The target is a FecR protein domain-containing protein from Spirochaetales; the sequence shown may be only one domain of it.

Target sequence: MHIFKRFAVLSFVGTALSVFAFSAQNQVGVIQEIMGTVTVTRNGQVLSKIDLGDPIENYDLIKTGADGGMVIGLTSETGMRGTLIVKPKSVFTVKTQVVSGSPKTEADVLGGSIGVKVKKISGDPSLNVKTGSTVMGVRGTEFVVIISVNNGLLVTCNEGKVACTGDEGDELYAVPGQVVVRSAGERLKNIPVAVSSLEDFQNRWYTEEISAFKASAVKALDQYARAYFRYRDDFRQVSDELARDLNFLQWKKEFRDGVAPASSKDIQVMKQKAALVKKLMAVRQVLFFFERIYYRLDEIQSYVPATALKSKLYNGQTVQDFMRLVASEKSELERRAAEYRLALRLYAQRNDGKEPVSIGDNEDSFFDDTESFFKE

Starting binder, a 65-residue minibinder: MERGKFVLNAADEPGSLSEDEMLDILDEVLIILYFNDAEVDKVTVDVENGIITIDFEREPTEDDE

The two are predicted to dock like this:
Amino acid sequence: MHIFKRFAVLSFVGTALSVFAFSAQNQVGVIQEIMGTVTVTRNGQVLSKIDLGDPIENYDLIKTGADGGMVIGLTSETGMRGTLIVKPKSVFTVKTQVVSGSPKTEADVLGGSIGVKVKKISGDPSLNVKTGSTVMGVRGTEFVVIISVNNGLLVTCNEGKVACTGDEGDELYAVPGQVVVRSAGERLKNIPVAVSSLEDFQNRWYTEEISAFKASAVKALDQYARAYFRYRDDFRQVSDELARDLNFLQWKKEFRDGVAPASSKDIQVMKQKAALVKKLMAVRQVLFFFERIYYRLDEIQSYVPATALKSKLYNGQTVQDFMRLVASEKSELERRAAEYRLALRLYAQRNDGKEPVSIGDNEDSFFDDTESFFKE
Amino acid sequence: MERGKFVLNAADEPGSLSEDEMLDILDEVLIILYFNDAEVDKVTVDVENGIITIDFEREPTEDDE
Repeated sequence: MHIFKRFAVLSFVGTALSVFAFSAQNQVGVIQEIMGTVTVTRNGQVLSKIDLGDPIENYDLIKTGADGGMVIGLTSETGMRGTLIVKPKSVFTVKTQVVSGSPKTEADVLGGSIGVKVKKISGDPSLNVKTGSTVMGVRGTEFVVIISVNNGLLVTCNEGKVACTGDEGDELYAVPGQVVVRSAGERLKNIPVAVSSLEDFQNRWYTEEISAFKASAVKALDQYARAYFRYRDDFRQVSDELARDLNFLQWKKEFRDGVAPASSKDIQVMKQKAALVKKLMAVRQVLFFFERIYYRLDEIQSYVPATALKSKLYNGQTVQDFMRLVASEKSELERRAAEYRLALRLYAQRNDGKEPVSIGDNEDSFFDDTESFFKE
Repeated sequence: MERGKFVLNAADEPGSLSEDEMLDILDEVLIILYFNDAEVDKVTVDVENGIITIDFEREPTEDDE
């Protein structure tokens, strides 16, 4: 009896691998190294165990503590060979989608830093690293991206060339001998730094950013508090609307029950997708701003000077009371964000691996005709 | 709720679009309808004649511009 159960499980694992081809299509990488405190959130849940050789999937949220780190080996589905290095105190997500027949990998650094060492294998794959509105395009490079506690950006390049595009369309290159930096609210700029000095420069730059935060901590926290309360309430509202959507509830049930999604060309699936797009985009719009504010607040708590704790913010709360409030809301807000990422995954499964409003397509030109469409 | 019907001649000539091309157009049209607060009831795709027909419901808005 026990032997038959083991053989049935092995046969089911083989069959499950075939049935889970849709789930394997979501694999971006494999854990090659892991140390210290690391969490991975997948499908709305924090994974109970993560080990060497485990997959990293689309929409996984990876968070490293002060002692934490992870090296992710990219899978061949990305069209690239190499690694992503999630450094301490970082929050990171990654996904790969096929766009116009080519794999496009997007790495989103919500806080902290990552290292990237990649070479293209063949075809026309792409890797973009995002830090909010700044996008770094990669073409066979070894580089590091660091976000400071002040929302500063540093891009250093050991090998190759990194195109850095800011939110105003300004473009600069990080190359060996030239780093790209940006202070919050300023444009991208180059600074000459020798490759042999990059690690020392990264450490000094990051330390200087912490010192600058400490020098104006109350003013910075007042700005964070204004943004936090504004976007938190909006995020709660839009995430509630998504969570109660009947199509999303049905998709979650199908996922729990192991039911494979119907074809993306099935008319009922098309109706369900279309009914969810507006809600998914509403969450995406709010979370784009809120999640970065949230994770930066989570990081900076350890850097707030004791002398700032009793200072009053714009709303009459002390810095200490505000930080305690943020900590008390952590579990709820992270659960809401994880549910949104699950919704994106379930949508992509029914949309040929694409999110609502495909990466690279301009939705605005399509929607310019909508008013005439309803004006009869 | 008001009922509406949308009829789209998607093809320049009958038979000039494949079924997959017609379904891609339908996917885009459905997104437009839901962005404009229309709830889709029935969809008919006539590939041979290049016609998409969509029955939908929509809450009347106040007379706001």

Structures and binding outcomes alike are computed here by models; none has been measured.

## Step 1: L30K

The first substitution puts lysine in place of leucine at position 30, in the binder's helix 1. The variant is predicted to bind far worse, so the starting design remains the parent. In the parent, L30 lies against the target's M270 and K271. With K30, the model no longer settles on a reliable placement, so there are no new contacts to read. A likely reason is charge: the substitution swaps a greasy side chain for a positive one beside a target lysine.

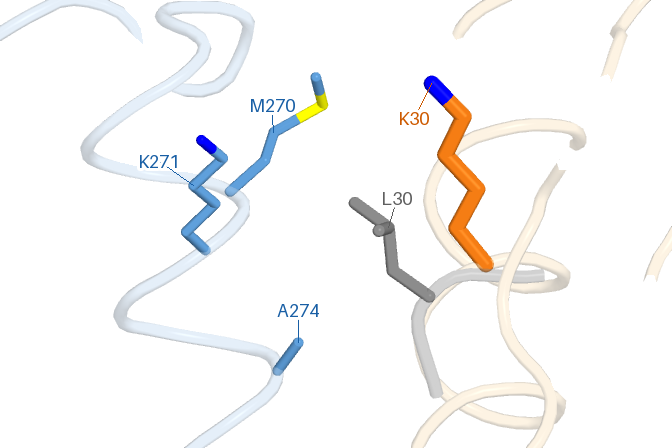
Close-up of L30K with target residues M270, K271 and A274; the old side chain is gray, the new one orange and the target's residues blue. Here and below, any dashes link polar atoms that lie close in one sampled model; a bond that most other predictions lack is treated as absent in the text.

## Step 2: F6L + A38M

Two substitutions come together: F6L in strand 1 and A38M in a loop. The pair is predicted to bind about as well as the parent, which stays in place. Neither original residue holds a lasting contact with the target. In the variant, L6 touches the target's F373 and M38 touches F374. Elsewhere, the binder's I31 reaches I359, N36 meets F367 and F56 meets F374, while F35 loses V277. The extra contacts bring no clear predicted gain, and the contacts alone don't say why. Nor can the two substitutions be judged separately.

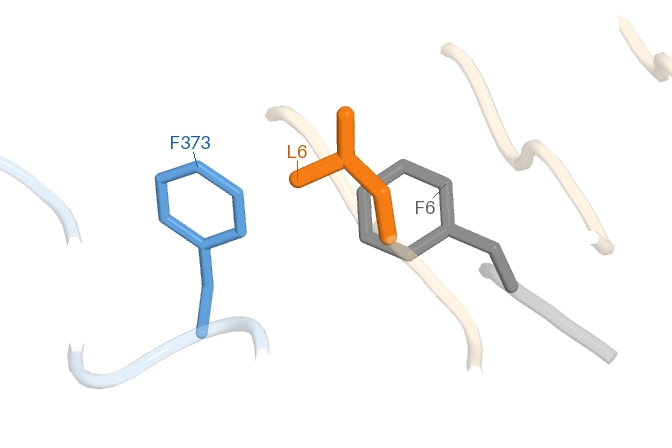
Close-up of F6L with target residue F373.

## Step 3: F35Y

Position 35, near the end of helix 1, changes from phenylalanine to tyrosine. This variant is predicted to bind better and becomes the parent. F35 sits against the target's V277 and K278; Y35 keeps both and adds I359. The backbone of residue 35 also forms a hydrogen bond to K278. Further along the binder, L8 now meets F367, I25 meets F366 and E28 hydrogen-bonds to S365. Tyrosine stays aromatic while adding a polar group, which probably suits a site that mixes greasy and charged residues. The new hydrogen bond, though, belongs to the backbone, not to the tyrosine side chain.

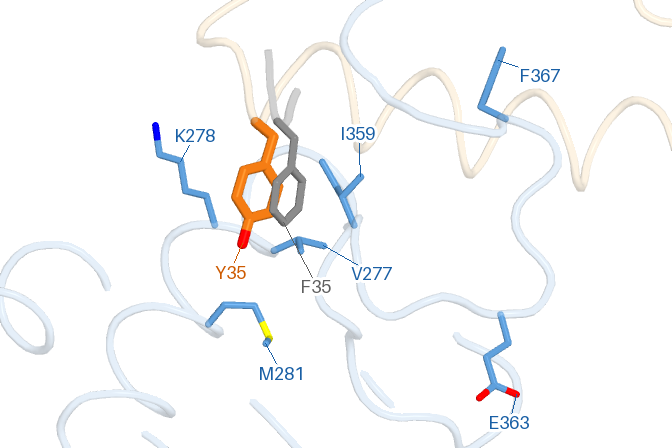
Close-up of F35Y with target residues V277, K278, M281, I359, E363 and F367.

## Step 4: D27E

Here aspartate 27, in the middle of helix 1, becomes glutamate. Predicted binding improves again, and the parent now carries F35Y and D27E. Both acids do the same work in the models: each rests on the target's M270 and forms a salt bridge with K273. Two neighboring contacts even disappear, E28 with F366 and I31 with I359. Glutamate has the same charge and a slightly longer side chain, but the contacts listed don't explain the gain.

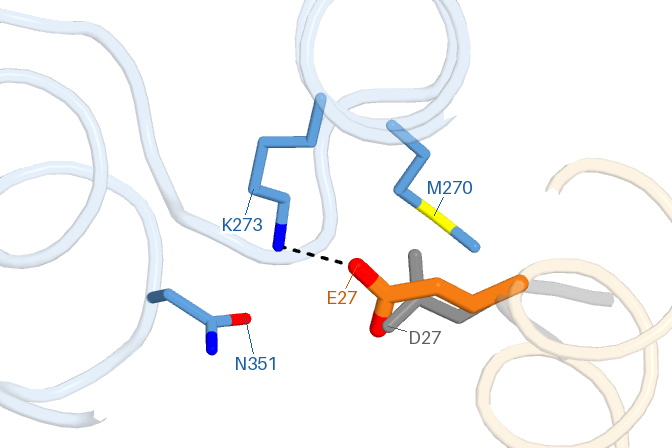
Close-up of D27E with target residues M270, K273 and N351.

## Step 5: V29Y

This step replaces valine 29, on helix 1, with tyrosine. The result is predicted to bind worse than the parent, and valine is kept. V29 touches the target's F367, whereas Y29 turns up against F366 and the whole binder settles differently. E2 gains F374 and F6 gains F366, but L8 loses F367, I25 loses F366 and E28 loses its hydrogen bond to S365. The much larger side chain probably doesn't fit the parent's arrangement, even though the target offers aromatic partners here.

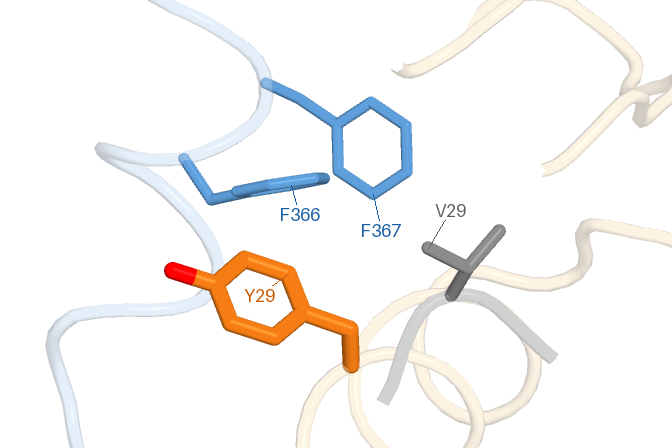
Close-up of V29Y with target residues F366 and F367.

## Step 6: E28N

Glutamate 28, also on helix 1, becomes asparagine. Predicted binding gets worse, so the parent is unchanged. E28 is a busy residue: its side chain hydrogen-bonds to S365 and to the backbone of F366, and it also lies against S365 and F367. N28 keeps no lasting contact with the target. L8 also loses F367, and I32 loses F373. Asparagine is still polar, but it is shorter and uncharged, which plausibly leaves it unable to replace glutamate.

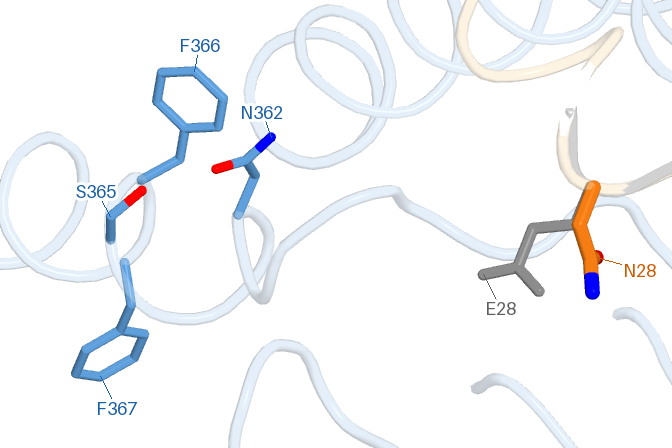
Close-up of E28N with target residues N362, S365, F366 and F367.

## Step 7: L23Q

At position 23, in the first part of helix 1, leucine gives way to glutamine. The model expects weaker binding than the parent's, and leucine stays. L23 touches the target's K265. Q23 touches K265 and M270, so this position gains a contact, while L26 loses its contact with I267. More contacts don't guarantee better predicted binding. One plausible reason is polarity, since glutamine brings an amide where leucine offers a purely greasy surface.

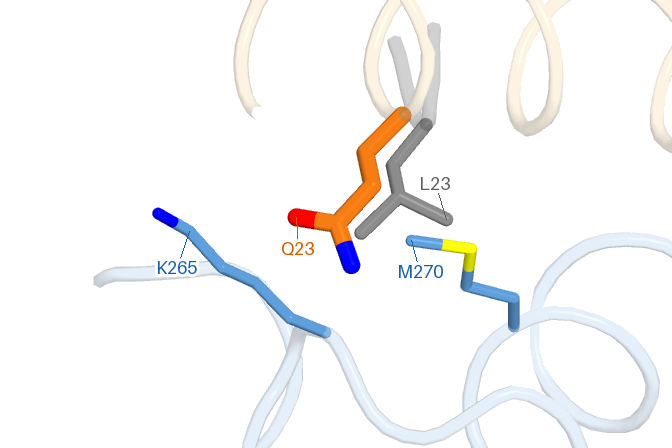
Close-up of L23Q with target residues K265 and M270.

## Step 8: Y35K

The tyrosine brought in at position 35 is now exchanged for lysine. The variant is predicted to bind far worse, and the parent keeps Y35. The tyrosine's contacts with V277, K278 and I359 vanish, as does the backbone hydrogen bond to K278. K35 instead forms a salt bridge with the target's E363, and the binder takes up a different position. I31 gains I359, but L8, I25 and L26 lose F367, F366 and I267. A single new salt bridge probably can't make up for losing an aromatic side chain from a largely greasy contact.

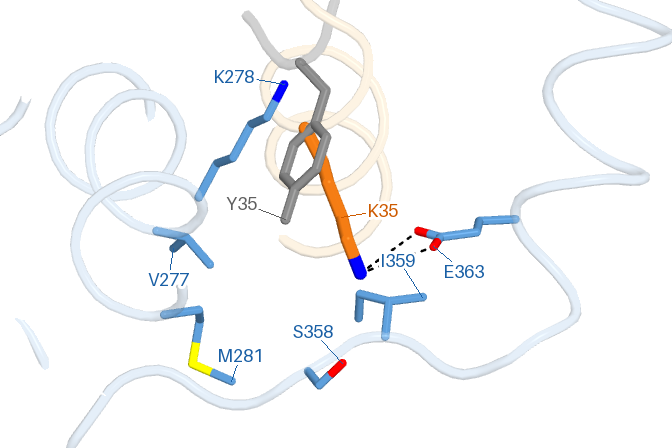
Close-up of Y35K with target residues V277, K278, M281, S358, I359 and E363.

## Step 9: Y35F

The same position is tested with phenylalanine, which undoes F35Y while D27E remains. Predicted binding is worse than the parent's, though not drastically so, and tyrosine is retained. F35 still sits against V277, K278 and I359, but the backbone hydrogen bond to K278 is gone. So are L8 with F367, I25 with F366 and E28's hydrogen bond to S365. Phenylalanine keeps the aromatic ring and loses only the polar group, which fits a milder predicted loss than lysine's. The preference for tyrosine now appears in both directions.

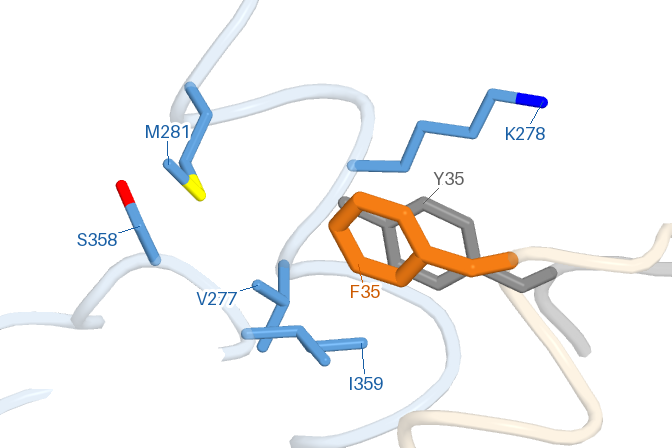
Close-up of Y35F with target residues V277, K278, M281, S358 and I359.

## Step 10: I31F

Isoleucine 31, on helix 1, becomes phenylalanine. Little changes in predicted binding, and the parent stands. I31 lies against the target's A274 and V277; F31 keeps V277, gives up A274 and reaches S358 and I359. Meanwhile, Y35 loses V277 and the backbone of D41 loses its hydrogen bond to K271. Gains and losses may roughly cancel, with a greasy side chain present either way.

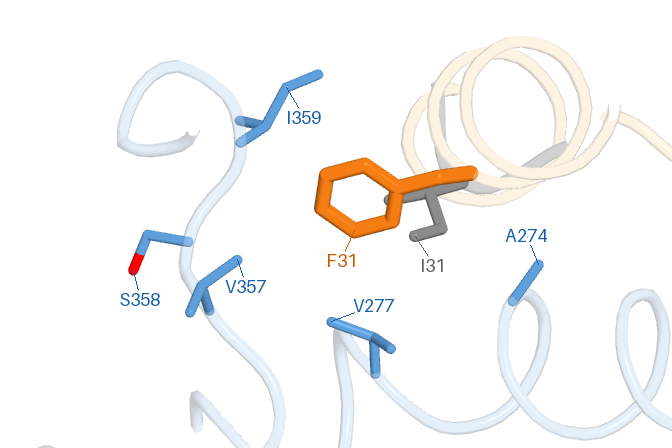
Close-up of I31F with target residues A274, V277, V357, S358 and I359.

## Step 11: L26S + E27K

Two neighbors on helix 1 change at once, leucine 26 to serine and glutamate 27 to lysine. The pair is predicted to bind far worse, and neither substitution is kept. In the parent, L26 covers the target's I267 and M270, while E27 touches M270 and pairs with K273. The model can't place the variant reliably, so its own contacts are unknown. Reversing the charge opposite K273 is a likely problem, but the loss can't be divided between the two substitutions.

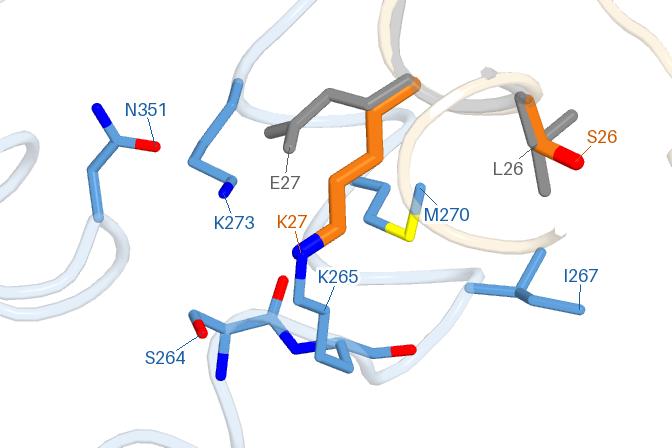
Close-up of E27K and L26S, with the variant laid onto the earlier design's pose and target residues S264, K265, I267, M270, K273 and N351.

## Step 12: L26R + I32V

Leucine 26 is now tried as arginine, together with valine for isoleucine 32 on the same helix. Once more the variant is predicted to bind far worse, and the parent is untouched. L26 has the contacts just described; I32 reaches the target's I359, F367, T370 and F373. Again there is no dependable placement to compare. Arginine's size and charge make it the likelier culprit, since valine is a close relative of isoleucine, but the pair doesn't prove it.

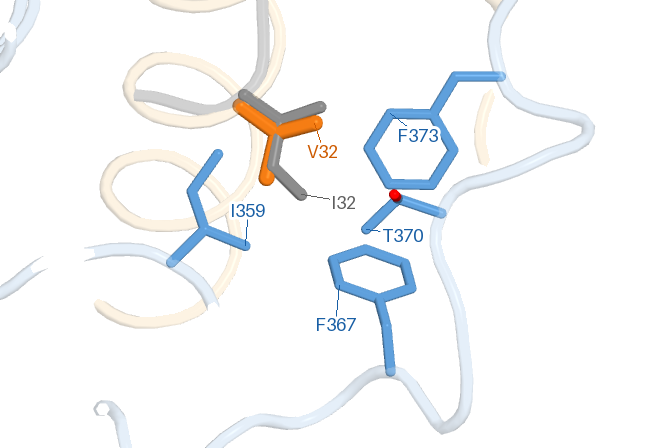
Close-up of I32V, with the variant laid onto the earlier design's pose and target residues I359, F367, T370 and F373.

## Step 13: I31V

Position 31 returns, this time with valine for isoleucine. The variant is predicted to bind about as well as the parent, which is kept. V31 touches the same target residues as I31, A274 and V277. The two side chains are both greasy and similar in size, which fits the near-identical result.

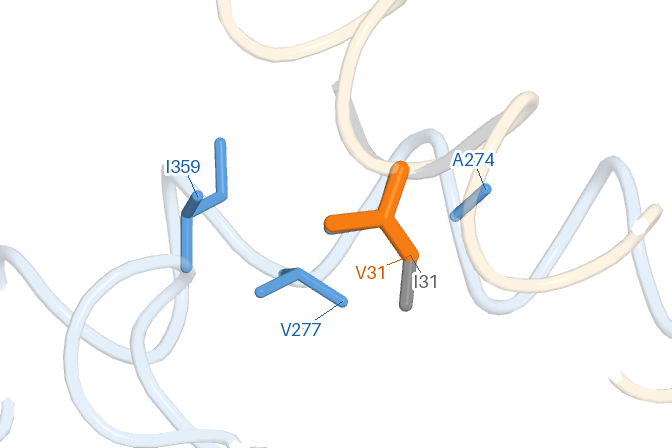
Close-up of I31V with target residues A274, V277 and I359.

## Step 14: L26A + E39D

Leucine 26 becomes alanine, and glutamate 39, in strand 2, becomes aspartate. Together they are predicted to bind better, and both are carried forward. A26 loses I267 and keeps only a faint contact with M270. Residue 39 has no lasting contact with the target before or after. The contacts therefore don't explain the gain, and it can't be assigned to either substitution.

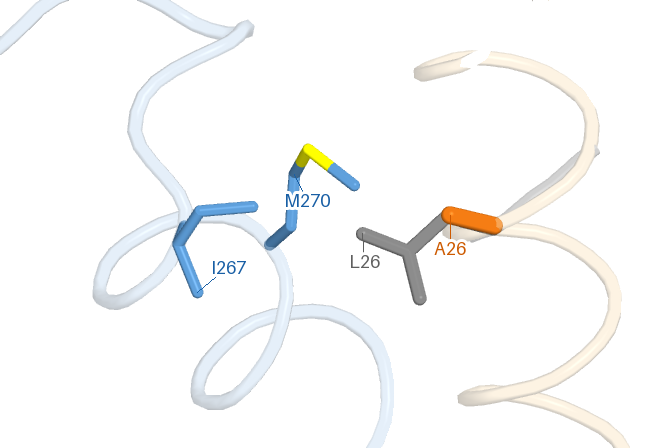
Close-up of L26A with target residues I267 and M270.

## The final design

The last parent is the overall best. It carries L26A, D27E, F35Y and E39D, and is predicted to bind far better than the starting design.

Final binder: MERGKFVLNAADEPGSLSEDEMLDIAEEVLIILYYNDADVDKVTVDVENGIITIDFEREPTEDDE

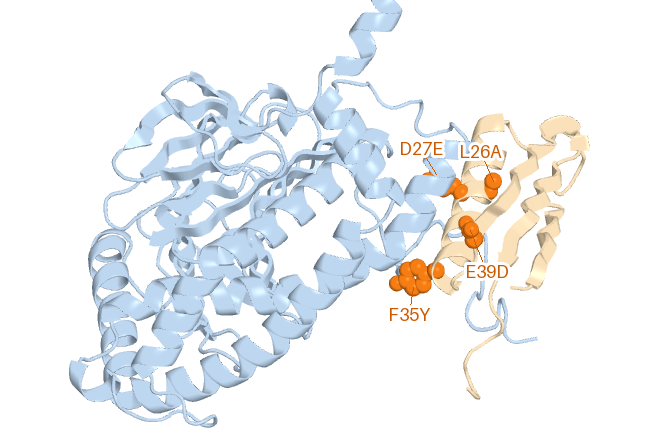
The whole final complex, with the target in pale blue, the binder in pale orange and the side chains that differ from the start as orange spheres.

## What this target wants from a binder

The predictions favor a helix that meets greasy target residues and lysines together. Leucine suits positions 23 and 30, near K265, M270 and K271; glutamine at 23 is predicted to be worse, and lysine at 30 far worse. Position 31 accepts isoleucine, valine or phenylalanine about equally. Valine is favored over tyrosine at 29.

Position 35 wants an aromatic side chain, with tyrosine ahead of phenylalanine and lysine to be avoided. Position 27 wants an acid facing K273, glutamate rather than aspartate; lysine there fails only alongside L26S. Glutamate at 28 earns its place through S365 and F366.

Some questions stay open. Alanine at 26 is favored only together with E39D, while serine and arginine there fail only in pairs, so a large greasy side chain doesn't seem essential. Valine at 32 has no test of its own. Whether any of these designs really binds is unknown.